User: The target is the DUF6883 domain-containing protein from Sphingosinicellaceae.
Target sequence: MVPDAKVRDYLLNPDNLQNGGKAGLFASFGFAAAEWSVLAAALSRHVIDNEVVAETISAHGTKYVVRCNLMSPDGRNPCMTSVWIVDVGGSIYRLVTAF
Starting antibody Fv, heavy chain (HC) then light chain (LC), each numbered sequentially: VH: EVQLVQSGAEVKKPGESLRISCKGSGYGLDDYFVEWVRQMPGKGLEWMGDIDPDESKATYSPSFQGHVTISADKSISTAYLQWSSLKASDTAMYYCAREHPMIAGLFEYWGQGTLVTVSS VL: DIVMTQTPLSLPVTPGEPASISCKSSQSLFYKNDGKDELTWYLQKPGQSPQLLIYWASNRYSGVPDRFSGSGSGTDFTLKISRVEAEDVGVYYCQNQNLFPPTFGQGTKLEIK

Backbone model:
């Protein structure tokens, strides 16, 4: 599960001063803020198509780290990291961050 | 550069309310869980709880459940620790920390601490 | 709750000498799903916030000098400093990293004598 607001308002929002430059990073691979759903779909595929390279348990659930290739509009498909959590008692992967 | 900046020292009386803050910079609060740790004068560290800012969902140590409230405001990258009624035994240094993005339970960056003094 | 017991509680050391701190947990910290012992070490220098030293019992955090090493498994863990320097003064804490709730040892105060 990739929350719409996380992609639209945070990851791809160039006006969000708190995103650590993530909007610029994703834009450099062809993701556009106006078409934020393209990144949401790419991240949803990232967890499906790639390997879990690390698993750790936390108070909120289990974190899973996924690498590598994120399907990008410019075709470079960079090696990105996405982090997911399955909440305690849950079964759904929820996106925490990507970079 | 990642930084956690906490609100300033507080001197309060028993029964008063208080909210202290932990503001992050160089990262988005959306990406990271924020931890709260108490250190009573001359004592060790105690984990109080944390918050997942995306879900606005706090988890508490059993020792602190019902005694404090942990919350967050993602729009300003700030987490909060709050008491509705302070006790003298709440006198302590309070730290916020950021959990590592990939390794759960690993407190990578710490705030400078907020000294809370509760006395008659 | 998992009880973390550190020994010694006070450790005076001559500069250049080795130091060793023991941490014992009331339950195994081994987590089968990641194959790791979930034990973290922190240093709190005088007047400062804690800083991360070692995670997963033996992994040095980025920027931590080679003189620090962690070892152990299950319930018994050790932090070693091969040659103590003046900047190593402070209180060392072990922590149950992931088994809810996270709990800390009482601390070991390292001092230069």
């Amino acid at each position: 599960m990739v929350p719409d607001a996380k992609v639209r308002d945070y990851l791809l929002n160039p006006d969000n001063l708190q995103n650590g430059g993530k909007a610029g990073l994703f834009a450099s691979f062809g993701f556009a803020a106006a078409e934020w759903s393209v990144l949401a779909a790419a991240l949803s595929r990232h967890v499906i198509d790639n390997e879990v390279v690390a698993e750790t348990i936390s108070a909120h659930g289990t974190k899973y780290v996924v690498r590598c290739n994120l399907m990008s509009p410019d075709g470079r498909n960079p090696c990105m990291t996405s982090v997911w959590i399955v909440d305690v008692g849950g079964s759904i992967y929820r996106l925490v961050t990507a970079f | 550069e990642v930084q956690l900046v906490q609100s300033g020292a507080e001197v309060k009386k028993p029964g008063e309310s208080l909210r202290i803050s932990c503001k992050g910079s160089g990262y988005g609060l959306d990406d990271y869980f924020v931890e709260w740790v108490r250190q009573m004068p001359g004592k060790g560290l105690e984990w109080m709880g944390d918050i997942d800012p995306d879900e606005s969902k706090a988890t508490y140590s059993p020792s602190f459940q019902g005694h404090v409230t942990i919350s967050a405001d993602k729009s300003i990258s700030t987490a909060y620790l709050q008491w509705s009624s302070l006790k003298a035994s709440d006198t302590a240094m309070y730290y916020c920390a950021r959990e590592h993005p990939m390794i759960a339970g690993l407190f990578e960056y710490w705030g400078q601490g907020t000294l809370v003094t509760v006395s008659s | 709750d998992i009880v973390m017991t550190q020994t010694p509680l006070s450790l005076p050391v001559t500069p250049g000498e080795p130091a060793s701190i023991s941490c014992k947990s009331s339950q195994s910290l081994f987590y089968k799903n990641d194959g790791k012992d979930e034990l973290t070490w922190y240093l709190q220098k005088p007047g400062q916030s804690p800083q991360l030293l070692i995670y997963w019992a033996s992994n040095r955090y980025s920027g931590v000098p080679d003189r620090f090493s962690g070892s152990g498994s299950g319930t018994d863990f050790t932090l070693k400093i091969s040659r103590v320097e003046a900047e190593d003064v402070g209180v060392y804490y072990c922590q149950n990293q992931n088994l809810f709730p996270p709990t800390f040892g009482q601390g070991t105060k390292l001092e230069i004598k």
The structures and binding outcomes here are all computed, not measured, so experiments could disagree.
Round 1 is D31Y/K57Y/A104H in HC. In the first heavy-chain loop, Asp31 hydrogen-bonds target Tyr10 and Thr97 and forms a salt bridge with target Lys22. Lys57, in the second loop, grazes target His60. Ala104, in the third, packs on target Thr56 and Ser58, and its backbone hydrogen-bonds Thr56. Is binding better after these mutations, or not?

Expert: Not. It's predicted to be worse, so the starting design remains the working design. The model finds no dependable placement for the new side chains, so their contacts can't be read. One plausible factor is the loss of Asp31's negative charge beside Lys22, but the three mutations can't be separated.

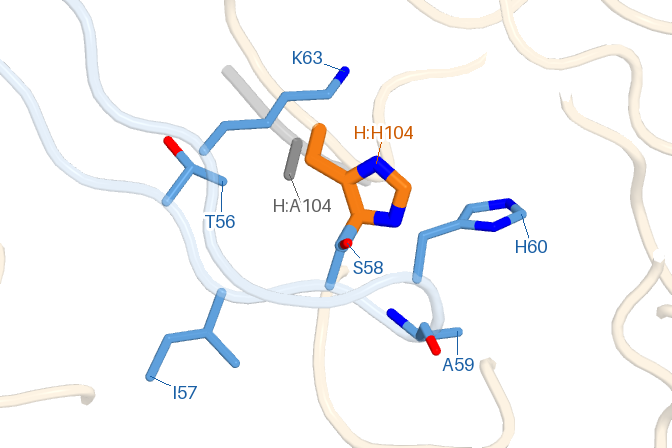
HC A104H near target Thr56, Ile57, Ser58, Ala59, His60 and Lys63, with the old side chain gray, the new one orange and the target blue. These views use one predicted model apiece and draw its polar contacts as dashes; the text goes by what most predictions agree on, which may be fewer bonds.

User: Round 2 is P101V/A104S in HC with F100Y in LC. Pro101 only brushes target Lys63 and Val83, Ala104 is as before, and LC Phe100, in the third light-chain loop, packs on target Ala59. Do these favour or disfavour binding?

Expert: They favour it, by prediction, and all three are carried forward. Val101 now packs on target Phe99, and its backbone hydrogen-bonds Lys63. Ser104 keeps the backbone bond to Thr56 and adds one from its side chain. LC Tyr100 still packs on Ala59. The small polar serine probably suits Thr56, though the gain belongs to the set.

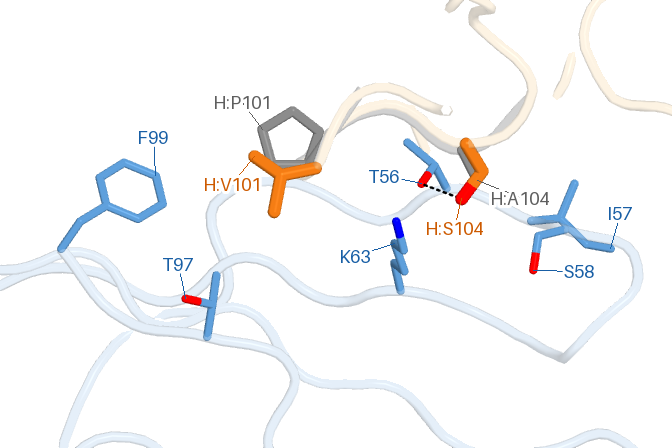
HC A104S and P101V near target Thr56, Ile57, Ser58, Lys63, Thr97 and Phe99.

User: Round 3 is D54Y/S104T in HC. Asp54, in the second loop, forms a salt bridge with target Lys6, and Ser104 holds Thr56 through both side chain and backbone. Compared with the working design, has binding improved?

Expert: No, predicted binding has declined, and neither mutation is kept. The model again gives no reliable placement for the new residues. Tyrosine can't replace aspartate's charge opposite Lys6, which may contribute. What the threonine does by itself is unknown.

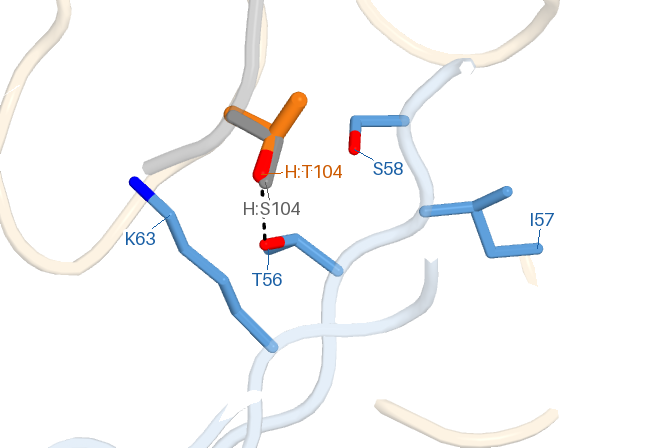
HC S104T near target Thr56, Ile57, Ser58 and Lys63.

User: Round 4 is G26T/F33L in HC with Y31V in LC. Gly26 sits lightly against target Gln18. Phe33 packs on target His60, Lys63 and Ile85. LC Tyr31, in the first light-chain loop, hydrogen-bonds target Glu55 and packs on Thr56 and Ile57. Does this variant retain, exceed or fall short of the working design's binding?

Expert: It falls short in the predictions, so the working design stands. Leu33 reaches only His60, and LC Val31 merely grazes Ile57, without the bond to Glu55. Thr26 changes little. The likely reason is that smaller, non-aromatic side chains cover less of the target at positions 33 and 31.

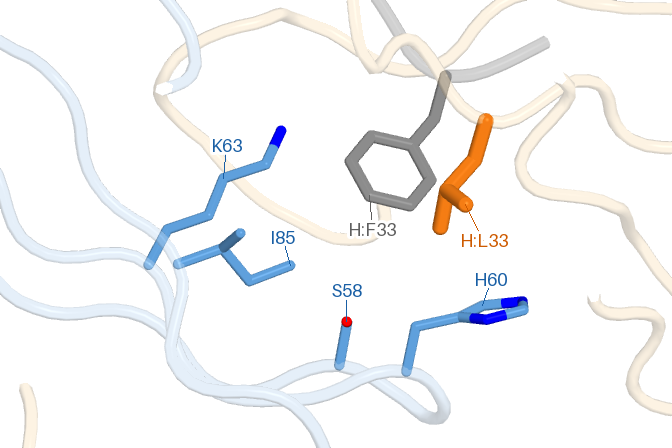
HC F33L near target Ser58, His60, Lys63 and Ile85.

User: Round 5 is D52E/T59L/E99W in HC. Asp52 pairs with target Arg94 but lies near the like-charged target Asp87. Thr59 packs on Ala59, and Glu99, in the third loop, forms a salt bridge with Lys63. Is binding better now?

Expert: Not better; it's predicted to be worse, and nothing carries over. Glu52 repeats the old contacts, and Leu59 adds His60. Trp99 packs on Ser58, His60 and Lys63, but the salt bridge is gone. Losing that charge pair may outweigh the extra packing.

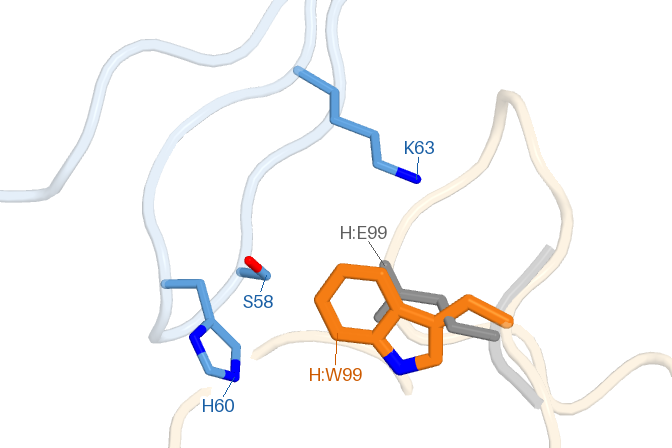
HC E99W near target Ser58, His60 and Lys63.

User: Round 6 is G26Y in HC with Y31F in LC. Gly26 still touches Gln18 lightly, and LC Tyr31 has its hydrogen bond to Glu55 plus packing on Thr56 and Ile57. Favourable or unfavourable?

Expert: Neither: predicted binding is about the same, and the working design is unchanged. LC Phe31 keeps the packing on Ile57 but, lacking the hydroxyl, loses the bond to Glu55. HC Tyr26 grazes Leu17 and Gln18. Other hydrogen bonds come and go around Gln18, Thr56 and Lys63, so these effects may roughly cancel.

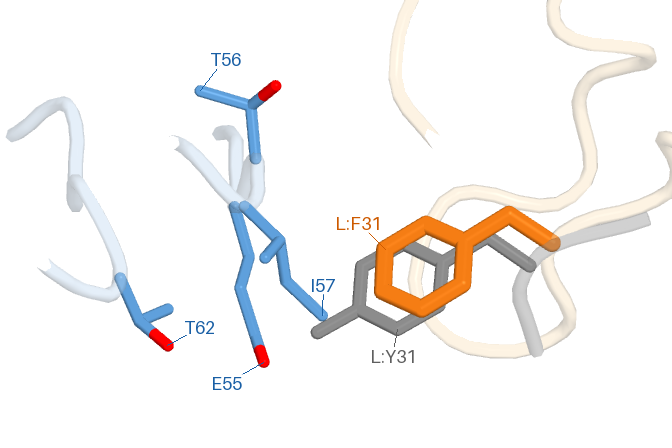
LC Y31F near target Glu55, Thr56, Ile57 and Thr62.

User: Round 7 is L29F/M102E in HC. Leu29 has no steady target contact. Met102 packs on target Val65 and Phe99, and its backbone hydrogen-bonds Thr56. Has binding improved on the working design?

Expert: Yes, it's predicted to improve, and both mutations join the working design. Glu102 still packs on Val65 and Phe99 and gains a salt bridge with target Arg67, though the backbone bond to Thr56 goes. Phe29 only grazes Tyr10 and Gln18. The new charge pair is the likeliest help, but the mutations weren't tested apart.

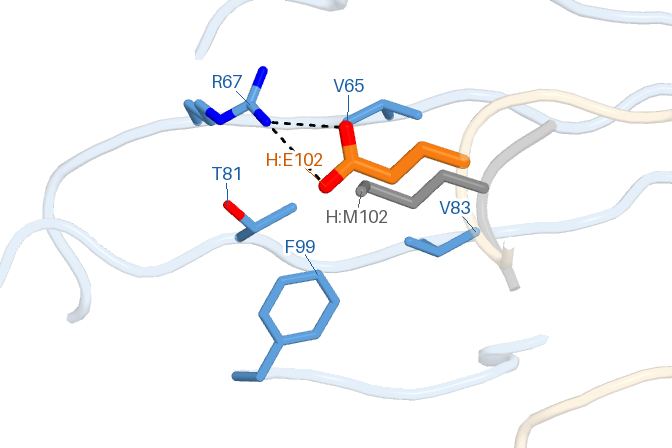
HC M102E near target Val65, Arg67, Thr81, Val83 and Phe99.

User: Round 8 is D31W/D50S/E102F in HC. Asp31 has its bonds to Tyr10 and Thr97 and its salt bridge with Lys22, Asp50 hydrogen-bonds His60, and Glu102 pairs with Arg67. Does the variant retain, exceed or fall short of the working design?

Expert: It falls far short, according to the model, and is dropped. Trp31 packs on Lys6 and Tyr10, Ser50 keeps the bond to His60, and Phe102 packs widely, from Ala54 to Val83. Two salt bridges have vanished, though, and hydrophobic surface probably doesn't repay them.

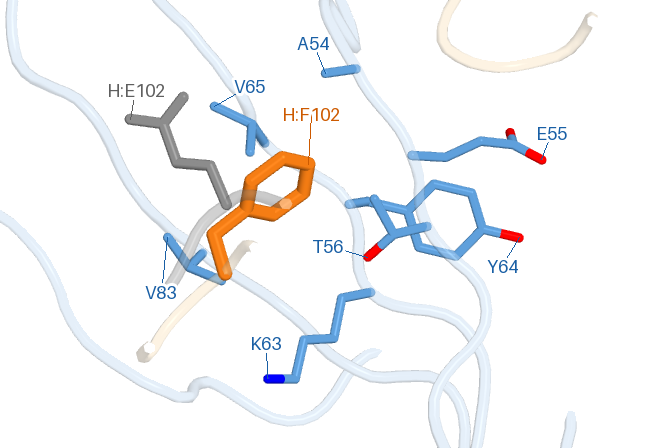
HC E102F near target Ala54, Glu55, Thr56, Lys63, Tyr64, Val65 and Val83.

User: Round 9 is D31F/E55D/T59Y in HC. Asp31's contacts are unchanged, Glu55 packs on and pairs with Arg94, and Thr59 packs on Ala59 and His60. Is binding better, or not?

Expert: Not. It's predicted to be worse, and the working design stays put. Phe31 packs on Lys6 and Tyr10 without the polar bonds or the pairing with Lys22. Asp55, one carbon shorter, loses Arg94 and ends up near Asp87. Tyr59 keeps the old contacts. The lost charge pairs fit the decline.

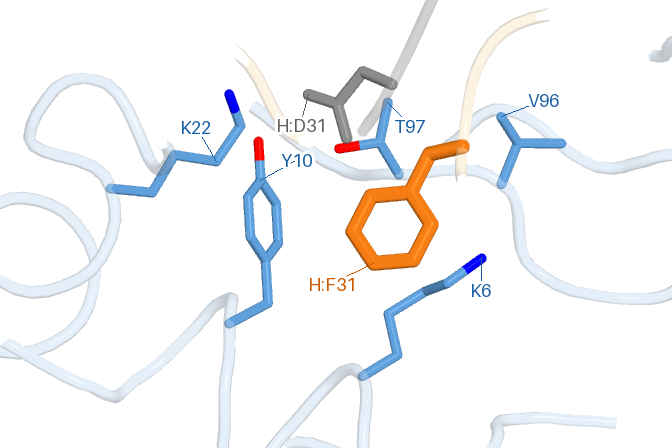
HC D31F near target Lys6, Tyr10, Lys22, Val96 and Thr97.

User: Round 10 is Y27E/F33P in HC. Tyr27 lightly touches target Gln18 and Gly20, while Phe33 packs on Ser58, His60 and Lys63. Do these favour binding?

Expert: They strongly disfavour it, by prediction, and aren't kept. The model offers no trustworthy placement for either residue. Proline lacks phenylalanine's aromatic ring and restricts the backbone, which may hurt here, but the glutamate could share the blame.

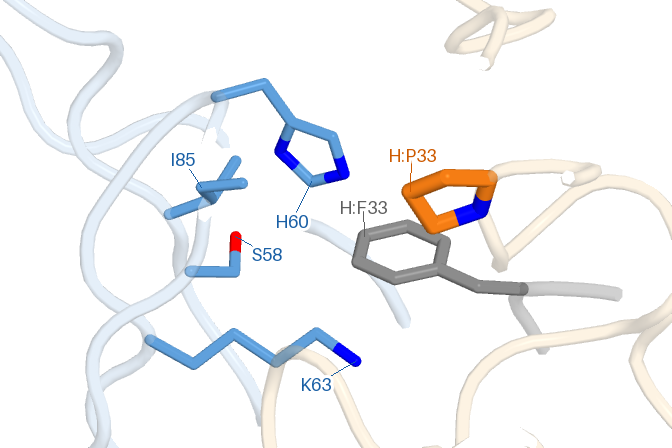
HC F33P near target Ser58, His60, Lys63 and Ile85.

User: Round 11 is Y32H/E108D in HC. Neither Tyr32 nor Glu108 has a steady target contact. Has binding improved on the working design?

Expert: Yes, predicted binding has improved, and both mutations are carried forward. The contacts don't explain it: His32 and Asp108 don't steadily touch the target either, and the one listed change is a lost hydrogen bond from LC Asn98 to Thr56.

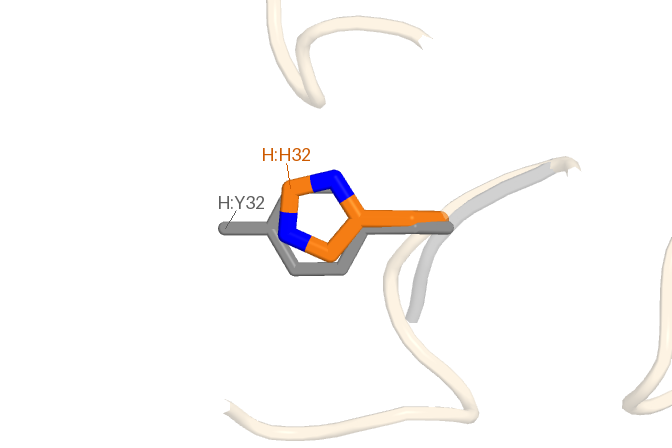
HC Y32H, with no target residue close enough to be drawn.

User: Round 12 is I103V in HC with D34S/N98L in LC. HC Ile103 grazes Thr56, LC Asp34 sits close to Glu55 and Thr56, and LC Asn98's side chain hydrogen-bonds the backbone of Ile57. Does this retain, exceed or fall short of the working design?

Expert: It exceeds it in the predictions, and all three mutations are adopted. HC Val103 still grazes Thr56, LC Leu98 gives up its hydrogen bond and just touches Ile57, and the backbone of HC Gly28 gains one to Tyr10. LC Ser34 removes a negative charge near Glu55, which may help, but the contacts don't settle the matter.

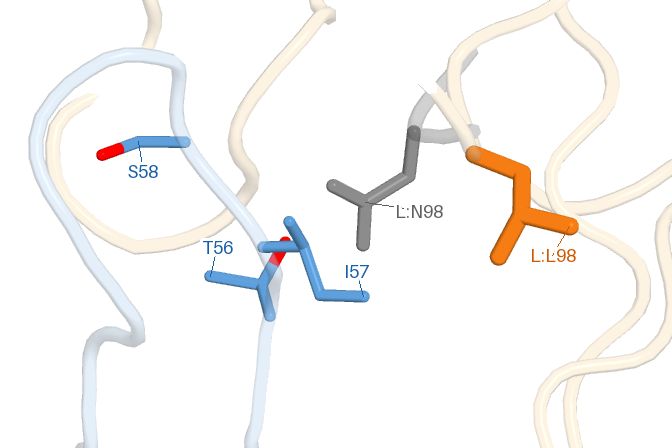
LC N98L near target Thr56, Ile57 and Ser58.

User: Round 13 is D31I/D54N in HC. Asp31 still holds Tyr10, Thr97 and Lys22, and Asp54 still pairs with Lys6. Is binding better?

Expert: No, worse, the model predicts, so neither is kept. Ile31 packs on Lys6, Tyr10, Val96 and Thr97, and Asn54 only grazes Arg94. Both replacements are uncharged, so the salt bridges to Lys22 and Lys6 disappear, a likely cost.

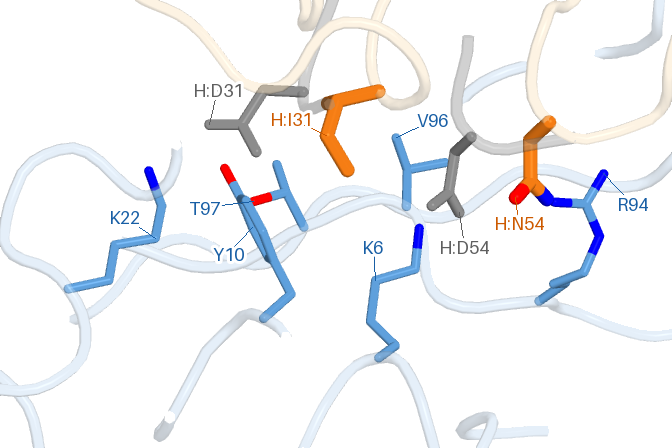
HC D31I and D54N near target Lys6, Tyr10, Lys22, Arg94, Val96 and Thr97.

User: Round 14 is G28N/F29Y/D54L in HC. The backbone of Gly28 hydrogen-bonds Tyr10, Phe29 and Gln18 bond backbone to backbone, and Asp54 pairs with Lys6. Favourable or unfavourable?

Expert: Clearly unfavourable: binding is predicted to be far worse, and the working design stays. Asn28 bonds to and packs on Tyr10, but Tyr29 loses the backbone bond to Gln18, and Leu54 only skims Lys6. Losing the charge pair at 54 probably contributes; the shares can't be divided.

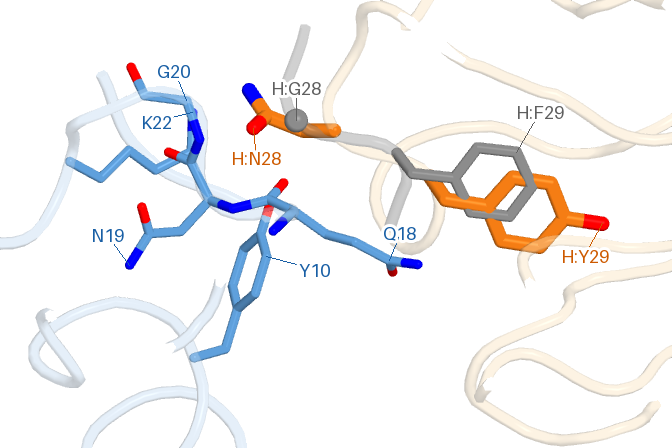
HC G28N and F29Y near target Tyr10, Gln18, Asn19, Gly20 and Lys22.

User: Round 15 is Y27M/D31G in HC. Tyr27 brushes Gln18 and Gly20, and Asp31 keeps its usual partners. Compared with the working design, has binding improved?

Expert: No, it's predicted to decline, and both mutations are dropped. Met27 packs on Gly20, while Gly31 barely meets Val96. The neighbouring Asp30 takes up the bonds to Tyr10 and Thr97 and the salt bridge with Lys22, yet that doesn't rescue the prediction. The lost backbone bonds from Gly28 and Phe29 may matter.

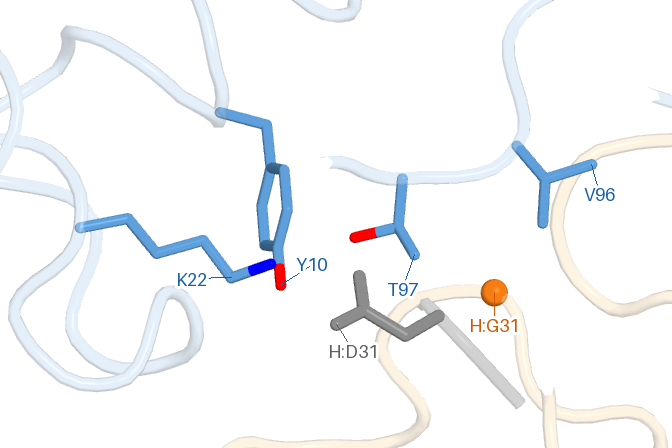
HC D31G near target Tyr10, Lys22, Val96 and Thr97.

User: Which design is best overall, then?

Expert: The one reached in round 12, predicted to bind far better than the start. It carries L29F/Y32H/P101V/M102E/I103V/A104S/E108D in HC and D34S/N98L/F100Y in LC.
Best design: VH: EVQLVQSGAEVKKPGESLRISCKGSGYGFDDHFVEWVRQMPGKGLEWMGDIDPDESKATYSPSFQGHVTISADKSISTAYLQWSSLKASDTAMYYCAREHVEVSGLFDYWGQGTLVTVSS VL: DIVMTQTPLSLPVTPGEPASISCKSSQSLFYKNSGKDELTWYLQKPGQSPQLLIYWASNRYSGVPDRFSGSGSGTDFTLKISRVEAEDVGVYYCQNQLLYPPTFGQGTKLEIK

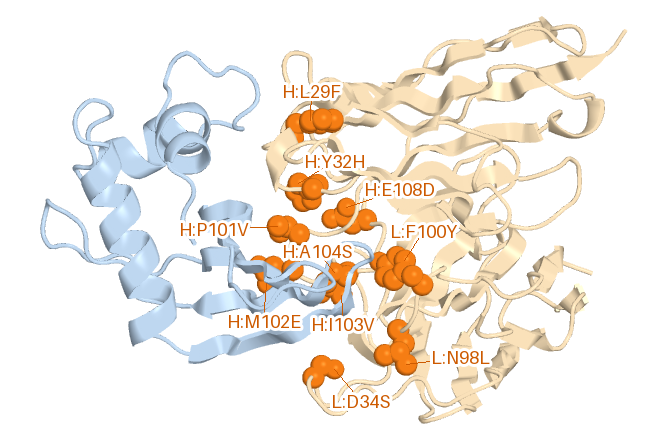
The whole final complex, target pale blue and binder pale orange, with side chains that differ from the start as orange spheres.

User: What does this target want from a binder?

Expert: The predictions favor acidic side chains facing its basic patches. In HC, that means Asp31 for Lys22, Asp54 for Lys6, Glu55 for Arg94, Glu99 for Lys63 and Glu102 for Arg67. Every replacement tried at 31 and 54 came in a losing round, whether aromatic, aliphatic or simply uncharged, though always alongside other mutations. At 55, even the shorter aspartate lost Arg94.

HC position 33 seems to need a phenylalanine over His60 and Lys63; leucine and proline both appeared in losing rounds. At 104, a small serine suits Thr56, while histidine and threonine fared poorly in company. LC position 31 appears to want an aromatic ring: phenylalanine came through level, valine didn't.

So avoid trading charge pairs for greasy bulk, even when the packing looks generous. Hold the gains at HC 32 and 108 and LC 98 more loosely, since their contacts don't explain them.